# Antibody Fv variants against an NTF2 fold immunity protein

The target is an NTF2 fold immunity protein from a Hymenobacter polymorphic toxin system, possibly a single domain of it. All structures and effects described here are computed, the effects being judged at the predicted interface rather than measured.

Target sequence: MRTKPGLQAVLLPDQATAVTVVEPLLFRIYGKDNIVRQRPYEAYLIDGFWYVSGTLPNGCDGGVFEIILNAKDSQVLQVTHGK

Starting design: VH: EVQLVQSGPELKKPGASVKVSCKASGYTFTKYILNWVRQAPGQGLEWMGWILTLTGRTTYADDFKGRFVFSLDTSVSTAYLQISSLKAEDTAVYYCERLPGQHNWGQGTLVTVSS VL: DIQVTQSPSSLSASVGDRVTITCITSTDIVDHLNWYQQKPGKVPKLLISGASNLRPGVPSRFSGSGSGTDFTLTISSLQPEDVATYYCLQQVGDIFTFGQGTKVEIK

This is the structural model for those sequences.
């Protein structure tokens, strides 16, 4: 996606981009069906990092994915999933 | 399960200091945004600032620069709010909140400052 | 700093009424807005993240809408258990700002 000025400064400038970028990685690691059921995700851009997690339905036990990405270059700093 | 458990209520005199703790359990401590939020009696929520558990970096709202210090002890999965030179207007409930994810709020810590 | 103006400051409505609470920001925040509910004597609870994403377990009568500078929390049919103070929180950049809150009561 090279249509906007300023892409050079921040590769993941908004929530839609950040959540779209994380899904292929999470699908490979944790399974597509498992990750998709955790939609809608929560995503927060703080101090240049995206903090993204899945959510669980009411009454479900188990973990969600949690991933931290550098907004500038998409470097994954941490990725985990609860049980 | 994920929990944020805060230290118990404090009664202090003006000029003293207090340190409120917020202990996390049931998750890896180092990957969250931890907000501190104040609520004075009968008042709304005030965002005080955050600390990033990954890096220890902090940001404070303007009204909370100076006497308010956030810190971490990652060895015990605990965040702290220290308030120095306490004033009567510091009387409030202090909450920690983590983002993102489940079980976002501590139970609150009442700090009462009176002569 | 981004200013957040929440309105009304309080309201009283009947069970079954549609309730609308608004937050207006001084700067375009896209969708970086959370809605919180605080029932009397309780800790706050996240209802909606990202302006419109209903958190699991929150009743479907709650919805959030808006983007940019104008945001709305709607309760489609007010219930007695919805008596609470509601807050929006803008989260753009490194500084967050709560709205002043809207106290909702039953007539």
């Amino acid at each position: 996606m090279r249509t906007k000025p300023g892409l050079q400064a921040v590769l993941l400038p908004d929530q839609a981009t950040a959540v779209t970028v994380v899904e292929p990685l999470l699908f490979r690691i944790y399974g597509k069906d498992n990750i998709v059921r955790q939609r809608p995700y929560e995503a927060y851009l703080i101090d240049g990092f995206w903090y993204v997690s899945g959510t669980l339905p009411n009454g479900c036990d188990g973990g969600v994915f949690e991933i931290i990405l550098n907004a500038k270059d998409s470097q994954v700093l941490q990725v985990t999933h609860g049980k | 399960e994920v929990q944020l458990v805060q230290s118990g209520p404090e009664l202090k005199k003006p000029g003293a200091s207090v340190k409120v703790s917020c202990k996390a359990s049931g998750y890896t401590f180092t990957k969250y945004i931890l907000n501190w939020v104040r609520q004075a009696p009968g008042q709304g929520l005030e965002w005080m600032g955050w600390i990033l558990t990954l890096t220890g970096r902090t940001t404070y709202a303007d009204d909370f620069k100076g006497r308010f210090v956030f810190s971490l002890d990652t060895s015990v999965s605990t965040a702290y709010l220290q308030i120095s030179s306490l004033k009567a207007e510091d009387t409030a409930v202090y909450y920690c909140e983590r983002l993102p994810g489940q079980h976002n709020w501590g139970q609150g810590t009442l700090v009462t400052v009176s002569s | 700093d981004i200013q957040v103006t929440q309105s009304p400051s309080s309201l009283s409505a009947s069970v079954g009424d549609r309730v609308t609470i608004t937050c207006i920001t001084s700067t375009d925040i896209v969708d970086h807005l959370n809605w919180y509910q605080q029932k009397p004597g309780k800790v706050p609870k996240l209802l909606i993240s990202g302006a419109s994403n209903l958190r699991p377990g929150v009743p479907s009568r709650f919805s959030g809408s808006g983007s940019g500078t104008d945001f709305t929390l709607t309760i489609s049919s007010l219930q007695p258990e919805d008596v609470a103070t509601y807050y929006c929180l803008q989260q753009v950049g490194d500084i967050f700002t709560f709205g002043q809150g809207t106290k909702v009561e039953i007539k």

Residues are numbered sequentially along each chain, and binder residues are marked VH or VL.

The starting design lies across the target's β-strands. At the centre, target Y44 is surrounded by VH L99, VH P100, VL N34 and VL Q91, while target I46 meets VH I33, VH W50, VH L52 and VL F96. Salt bridges join VH K31 to target E66, VH R57 to target D47, and VL R55 to target E42. Each variant is compared with the working design, the best one so far.

1. VH R57K + VH G101H. VH R57 forms a salt bridge with target D47, and VH G101 only grazes target E42 and S53. The predicted effect is negative, and neither substitution is kept. The lysine preserves the bridge and the histidine rests on target V64, while VH P100 loses target S53. CDR-H3 may shift to accommodate the ring, but the cost cannot be assigned to either substitution.

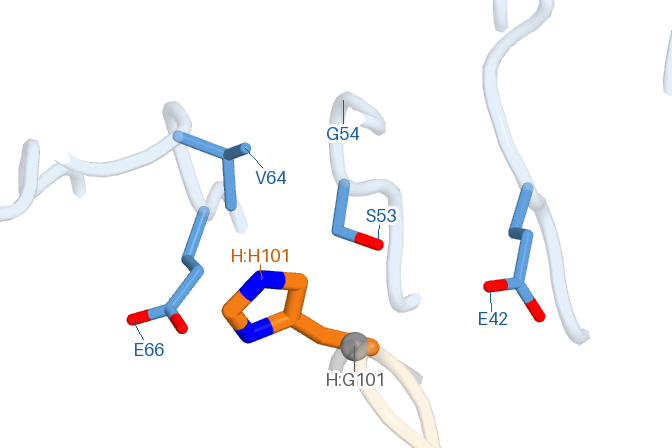
VH G101H near target E42, S53, V64 and E66, with the old side chain gray, the new one orange and target residues blue. Dashes in these pictures mark polar contacts in a single prediction; some don't hold up in repeat predictions, and the text doesn't count them.

2. VH K31D + VL N34V. VH K31 pairs with target E66 and hydrogen-bonds to target T80; VL N34 hydrogen-bonds to target Y44. The modelled interaction gets far weaker, and the variant is dropped. No reliable binding pose emerges. Aspartate would bring a negative charge toward target E66, and valine has no polar group to offer the tyrosine, so either could be responsible.

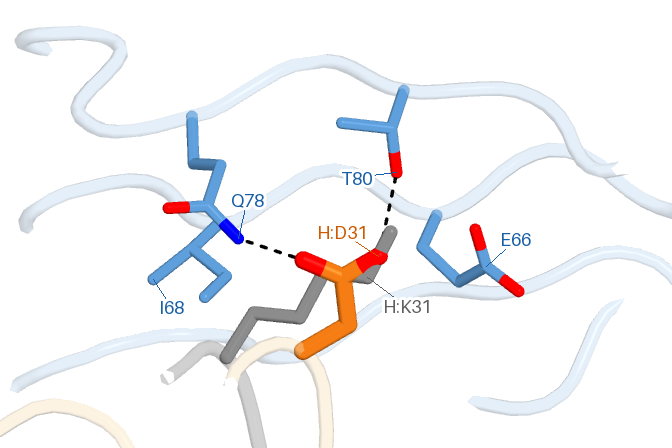
VH K31D with target E66, I68, Q78 and T80.

3. VH L99I. The leucine, in CDR-H3, lies against target Y44. This substitution is predicted to destabilize the complex greatly, so leucine stays. Isoleucine still touches the tyrosine, but VH K31 loses its bond to target T80 and VL P56 leaves target T55. Branching next to the backbone may fit this central site poorly and disturb distant contacts, even though size and hydrophobicity are conserved.

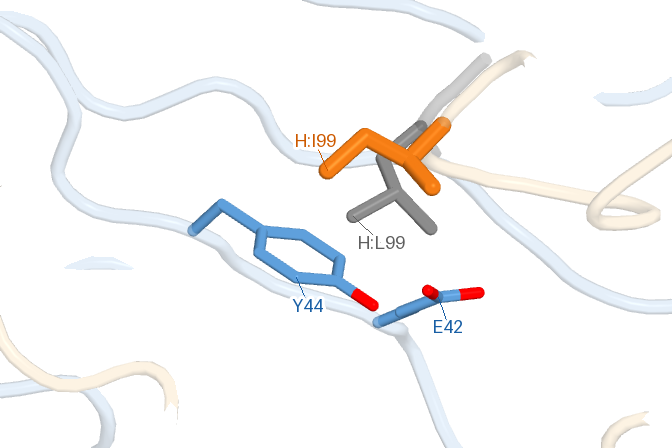
VH L99I beside target E42 and Y44.

4. VL H32L + VL L54Y. VL H32 sits against target W50, and VL L54 lightly brushes target P40. The predicted effect is strongly negative, and the working design stands. The complex cannot be modelled with confidence. Removing a ring beside the tryptophan or crowding CDR-L2 might be the cause, but no contacts are available to decide.

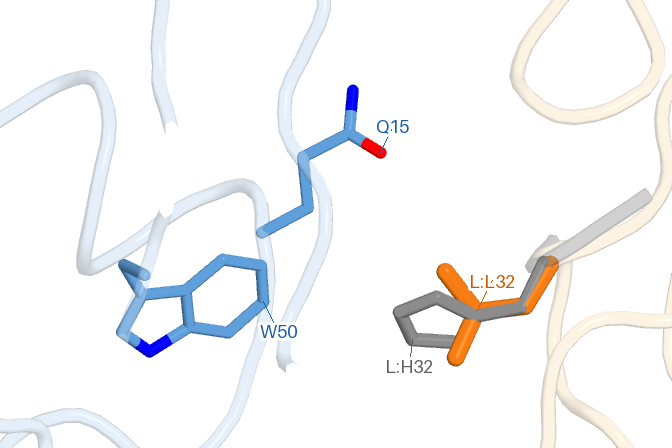
VL H32L with target Q15 and W50, the variant laid onto the earlier design's pose.

5. VH F29S + VH G101H. VH F29, in CDR-H1, has no consistent target contact, and VH G101 skims target E42 and S53. The modelled interaction gets stronger, and this variant becomes the working design. The serine touches target E66 and hydrogen-bonds to target Q78, while the histidine makes only slight contact. VH L54 gains target F49 and L77, whereas VH Y32 lets go of target E66 and VH K31 loses its bond to target T80. The VH loops appear to settle differently, with neither substitution earning the credit alone.

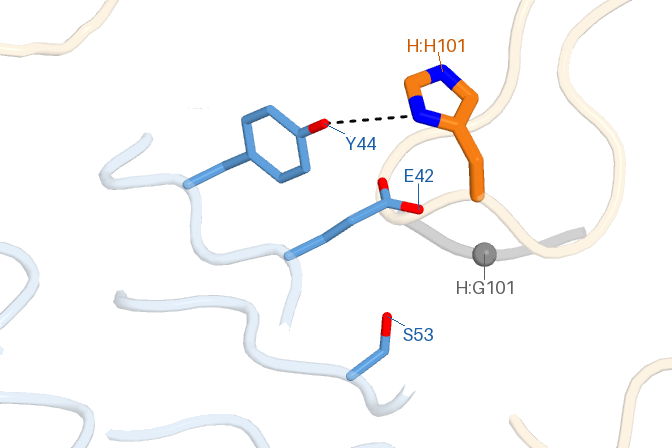
VH G101H near target E42, Y44 and S53.

6. VL S49G + VL P56E. Framework residue VL S49 lies at the fringe of target Y41, E42 and Y44, and VL P56 rests on the target loop of T55, L56 and P57. The pair is predicted to destabilize the complex and is set aside. Glycine makes no lasting contact, glutamate retains only target P57, and the bond from VL N34 to target Y44 disappears. A compact proline probably suits this largely nonpolar loop better than a charged chain, although the glycine may contribute.

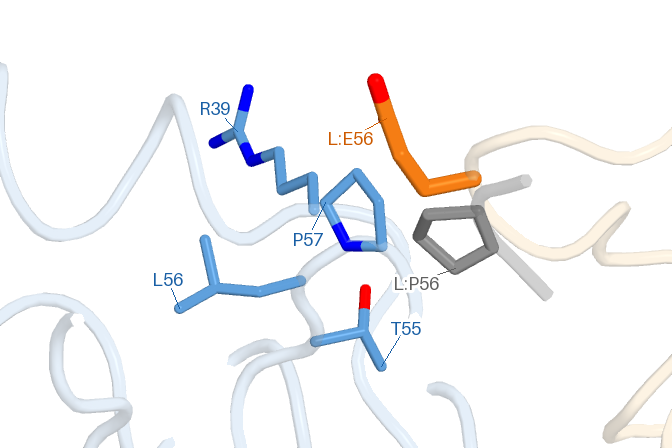
VL P56E with target R39, T55, L56 and P57.

7. VH K31I. In the working design, this lysine lies along target I68 and Q78. The predicted effect is negative, so lysine is retained. Isoleucine touches the same residues, and VH S29 even gains a hydrogen bond to target E66, so the contacts do not explain the result. Lysine's flexibility, or its positive charge on an acidic face, may matter.

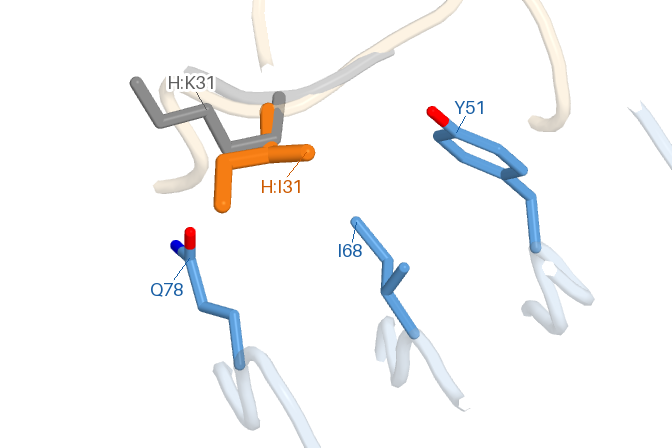
VH K31I with target Y51, I68 and Q78.

8. VH T28N + VH I33R. VH T28 is at the margin, near target T80, H81 and G82, while VH I33 presses against target I46 and Y51. The modelled interaction gets much weaker, and both substitutions are discarded. The prediction yields no dependable pose. The likelier cause is the long, charged arginine on a hydrophobic patch, though it is not tested alone.

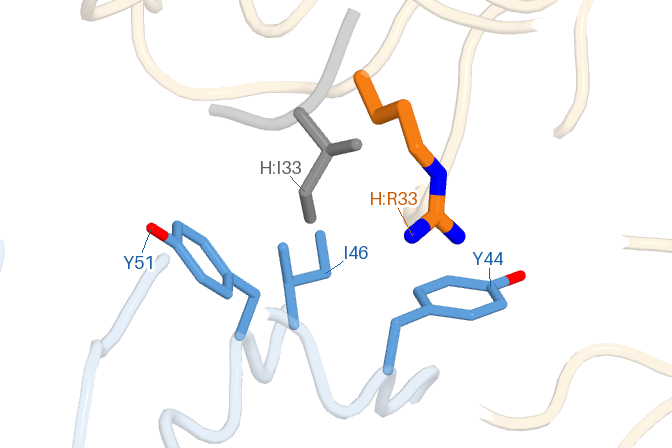
VH I33R with target Y44, I46 and Y51.

9. VH L52S. This CDR-H2 leucine contacts target I46 and D47. The substitution is predicted to stabilize the complex and joins the working design. Serine itself only brushes target Y51, but the backbone at VH T30 and VH K31 now hydrogen-bonds to target Q78, and VH S29 reaches target T80. Some packing on target I68 and L77 is lost. Removing bulk seems to let neighbouring CDR-H1 seat more favorably against the strands.

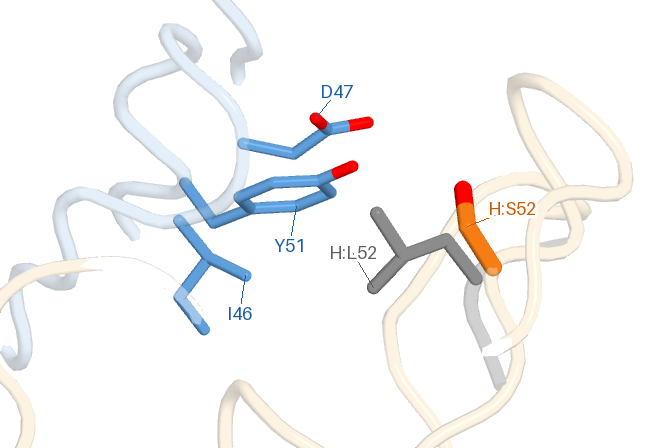
VH L52S with target I46, D47 and Y51.

10. VH S29Y + VH R57K. VH S29 hydrogen-bonds to target E66 and touches target T80; VH R57 pairs with target D47. The predicted effect is about neutral, and the working design is unchanged. Tyrosine finds no regular partner and the VH T30 bond to target Q78 goes, but VH Q102 gains packing on target E66 and lysine keeps the salt bridge. The serine's contacts thus appear dispensable, unless the lysine offsets their loss.

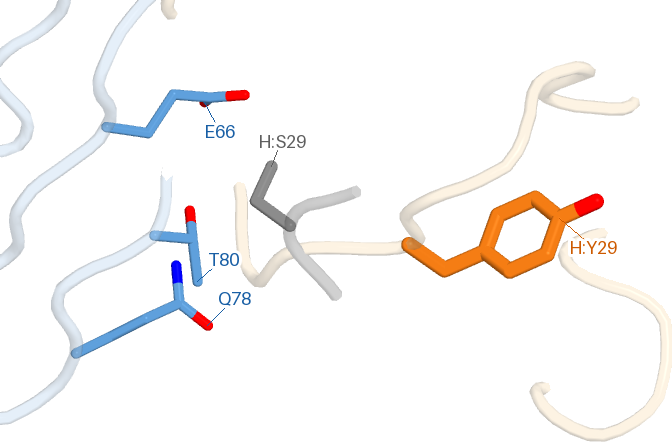
VH S29Y with target E66, Q78 and T80.

11. VH I33V + VH Q102P. VH I33 covers target I46 and Y51, while VH Q102 touches target V64 and hydrogen-bonds to target E66. These substitutions are predicted to destabilize the complex severely and are not carried forward. Valine keeps both partners, but proline disengages, and CDR-H1 loses contacts with target E66, Q78 and T80. Proline removes a hydrogen-bond donor and constrains CDR-H3, which may add to a looser fit of the smaller valine.

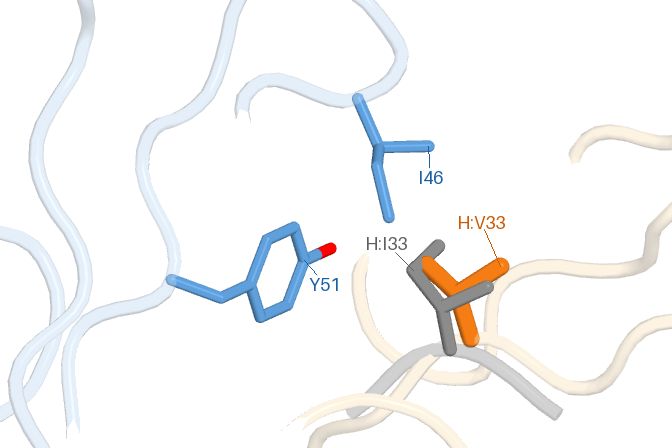
VH I33V with target I46 and Y51.

12. VH S29T + VL N53G. VH S29 engages target E66 and T80, and VL N53 lies on target P40 while hydrogen-bonding to target Q15. The modelled interaction gets weaker, so both original residues remain. Threonine touches target E66 and bonds to target Q78, which VH T30 releases. Glycine loses target Q15 and hardly reaches target P40. Since even tyrosine seems tolerated at VH 29, the missing VL side chain is the more plausible cause.

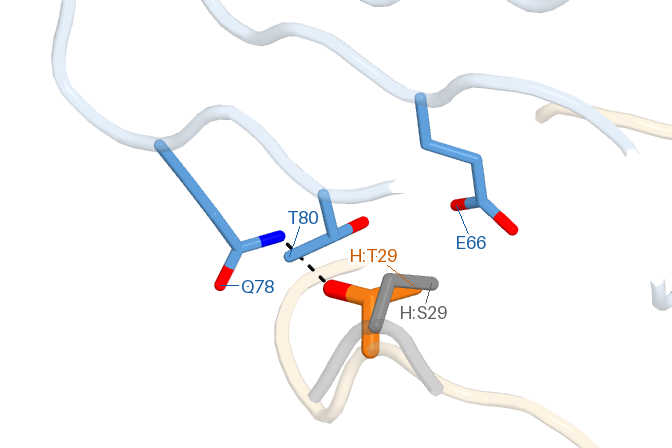
VH S29T with target E66, Q78 and T80.

13. VH Y27W + VH I33S. VH Y27 makes only glancing contact with target E66, and VH I33 spans target I46 and Y51. The predicted effect is negative and large, and the variant is abandoned. Tryptophan stays peripheral, serine loses target Y51, and VH S29 no longer packs against target E66 or T80. Arginine, valine and serine at VH 33 have each accompanied a large loss, suggesting a preference for isoleucine, although each comes with another substitution.

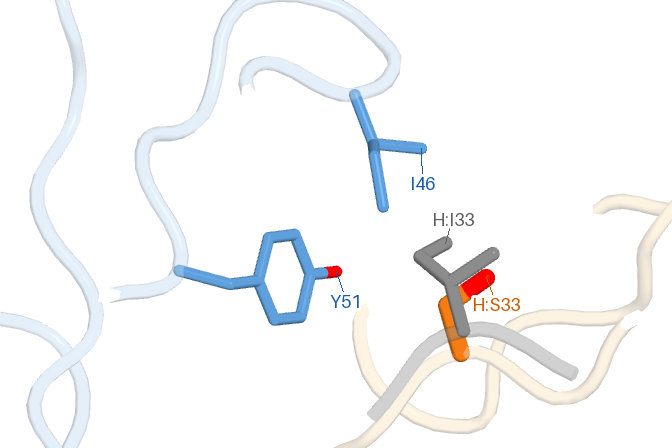
VH I33S with target I46 and Y51.

14. VL G50R + VL N53D. VL G50 scarcely reaches target Q15, whereas VL N53 bonds to it and touches target P40. The modelled interaction is essentially unchanged, and the pair is not adopted. Arginine takes over the hydrogen bond to target Q15, aspartate stays on target P40, and VL H32 leaves target W50. This looks like an even exchange, with the same partners served by different side chains.

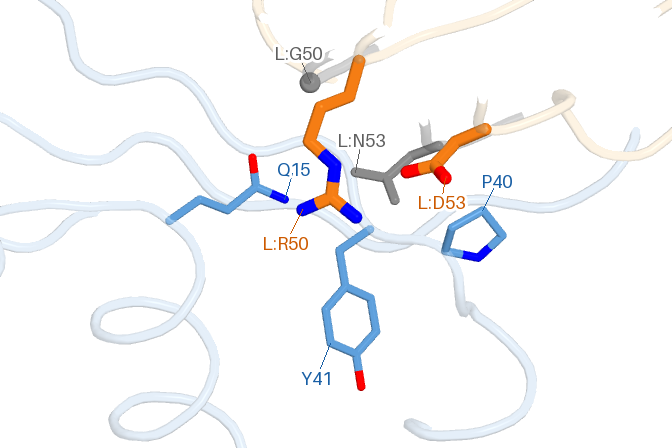
VL N53D + VL G50R with target Q15, P40 and Y41.

15. VH S29F + VH H101G. Both positions revert to their starting residues. VH S29 contacts target E66 and T80, and VH H101 by now hydrogen-bonds to target E42 through both backbone and side chain. The reversion is predicted to destabilize the complex greatly and is rejected. Phenylalanine has no stable partner and glycine merely grazes target E42 and S53; new bonds from VH Y32 to target E66 and VH H103 to target E42 do not compensate. Given the neutral tyrosine variant at VH 29, losing the histidine probably matters more, though variant 1 shows that its presence does not guarantee a gain.

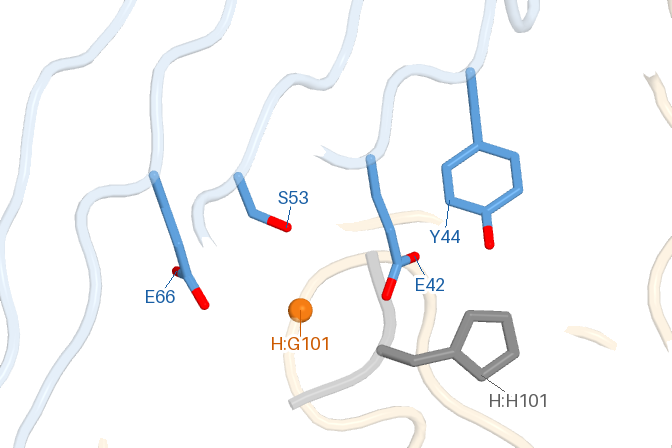
VH H101G with target E42, Y44, S53 and E66.

16. VH R57K + VL Q91Y. VH R57 bridges to target D47, and VL Q91, in CDR-L3, lies against target Y44. The predicted effect is positive, and both substitutions enter the working design. Lysine keeps the bridge and tyrosine packs against target Y44, while VL H32 loses target W50. A broad aromatic face plausibly suits the target tyrosine better than an amide does. VH R57K also appears in a negative and a neutral variant, which points toward VL Q91Y without isolating it.

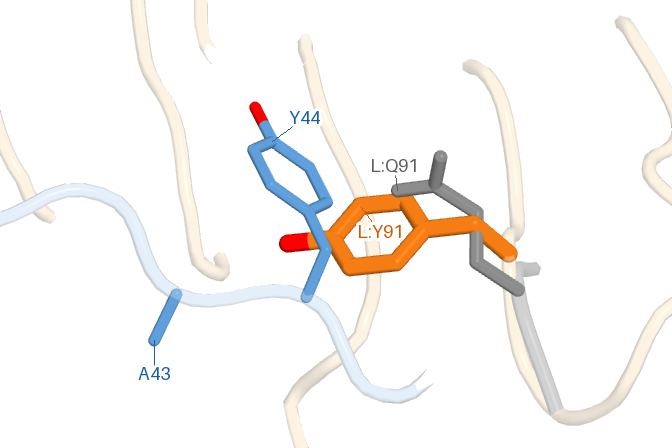
VL Q91Y beside target A43 and Y44.

Variant 16 is the best design overall, carrying VH F29S + VH L52S + VH R57K + VH G101H + VL Q91Y. Its modelled interaction is far stronger than that of the starting design, and its interface is predicted with confidence.

Final design: VH: EVQLVQSGPELKKPGASVKVSCKASGYTSTKYILNWVRQAPGQGLEWMGWISTLTGKTTYADDFKGRFVFSLDTSVSTAYLQISSLKAEDTAVYYCERLPHQHNWGQGTLVTVSS VL: DIQVTQSPSSLSASVGDRVTITCITSTDIVDHLNWYQQKPGKVPKLLISGASNLRPGVPSRFSGSGSGTDFTLTISSLQPEDVATYYCLQYVGDIFTFGQGTKVEIK

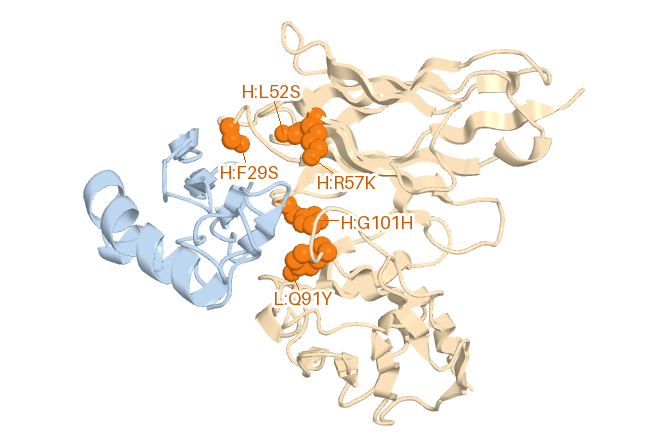
The whole final complex, with the target pale blue, the binder pale orange and the side chains that differ from the start as orange spheres.

The predictions favor a closely fitted hydrophobic centre. Target Y44 is best served by leucine at VH 99, proline at VH 100, a hydrogen-bonding asparagine at VL 34 and probably tyrosine at VL 91. Target I46 and Y51 favor isoleucine at VH 33, with VH W50 and VL F96 also covering I46 and a small serine preferred at VH 52.

Around this centre, the favored design meets the target's acids with positive charges and hydrogen-bond donors: VH H101 and VL R55 at target E42, VH R98 and VH Q102 at target E66, and a basic residue at VH 57 for target D47. The CDR-H1 backbone bonds to target Q78, VL P56 rests on the target loop from T55 to P57, and a side chain at VL 53 covers target P40.

The clearest things to avoid in these predictions are isoleucine at VH 99 or VH 31, each unfavorable on its own. Paired substitutions also argue, less firmly, against a charged or smaller residue at VH 33, an acid at VH 31 or VL 56, proline at VH 102, and glycine at VH 101 or VL 53.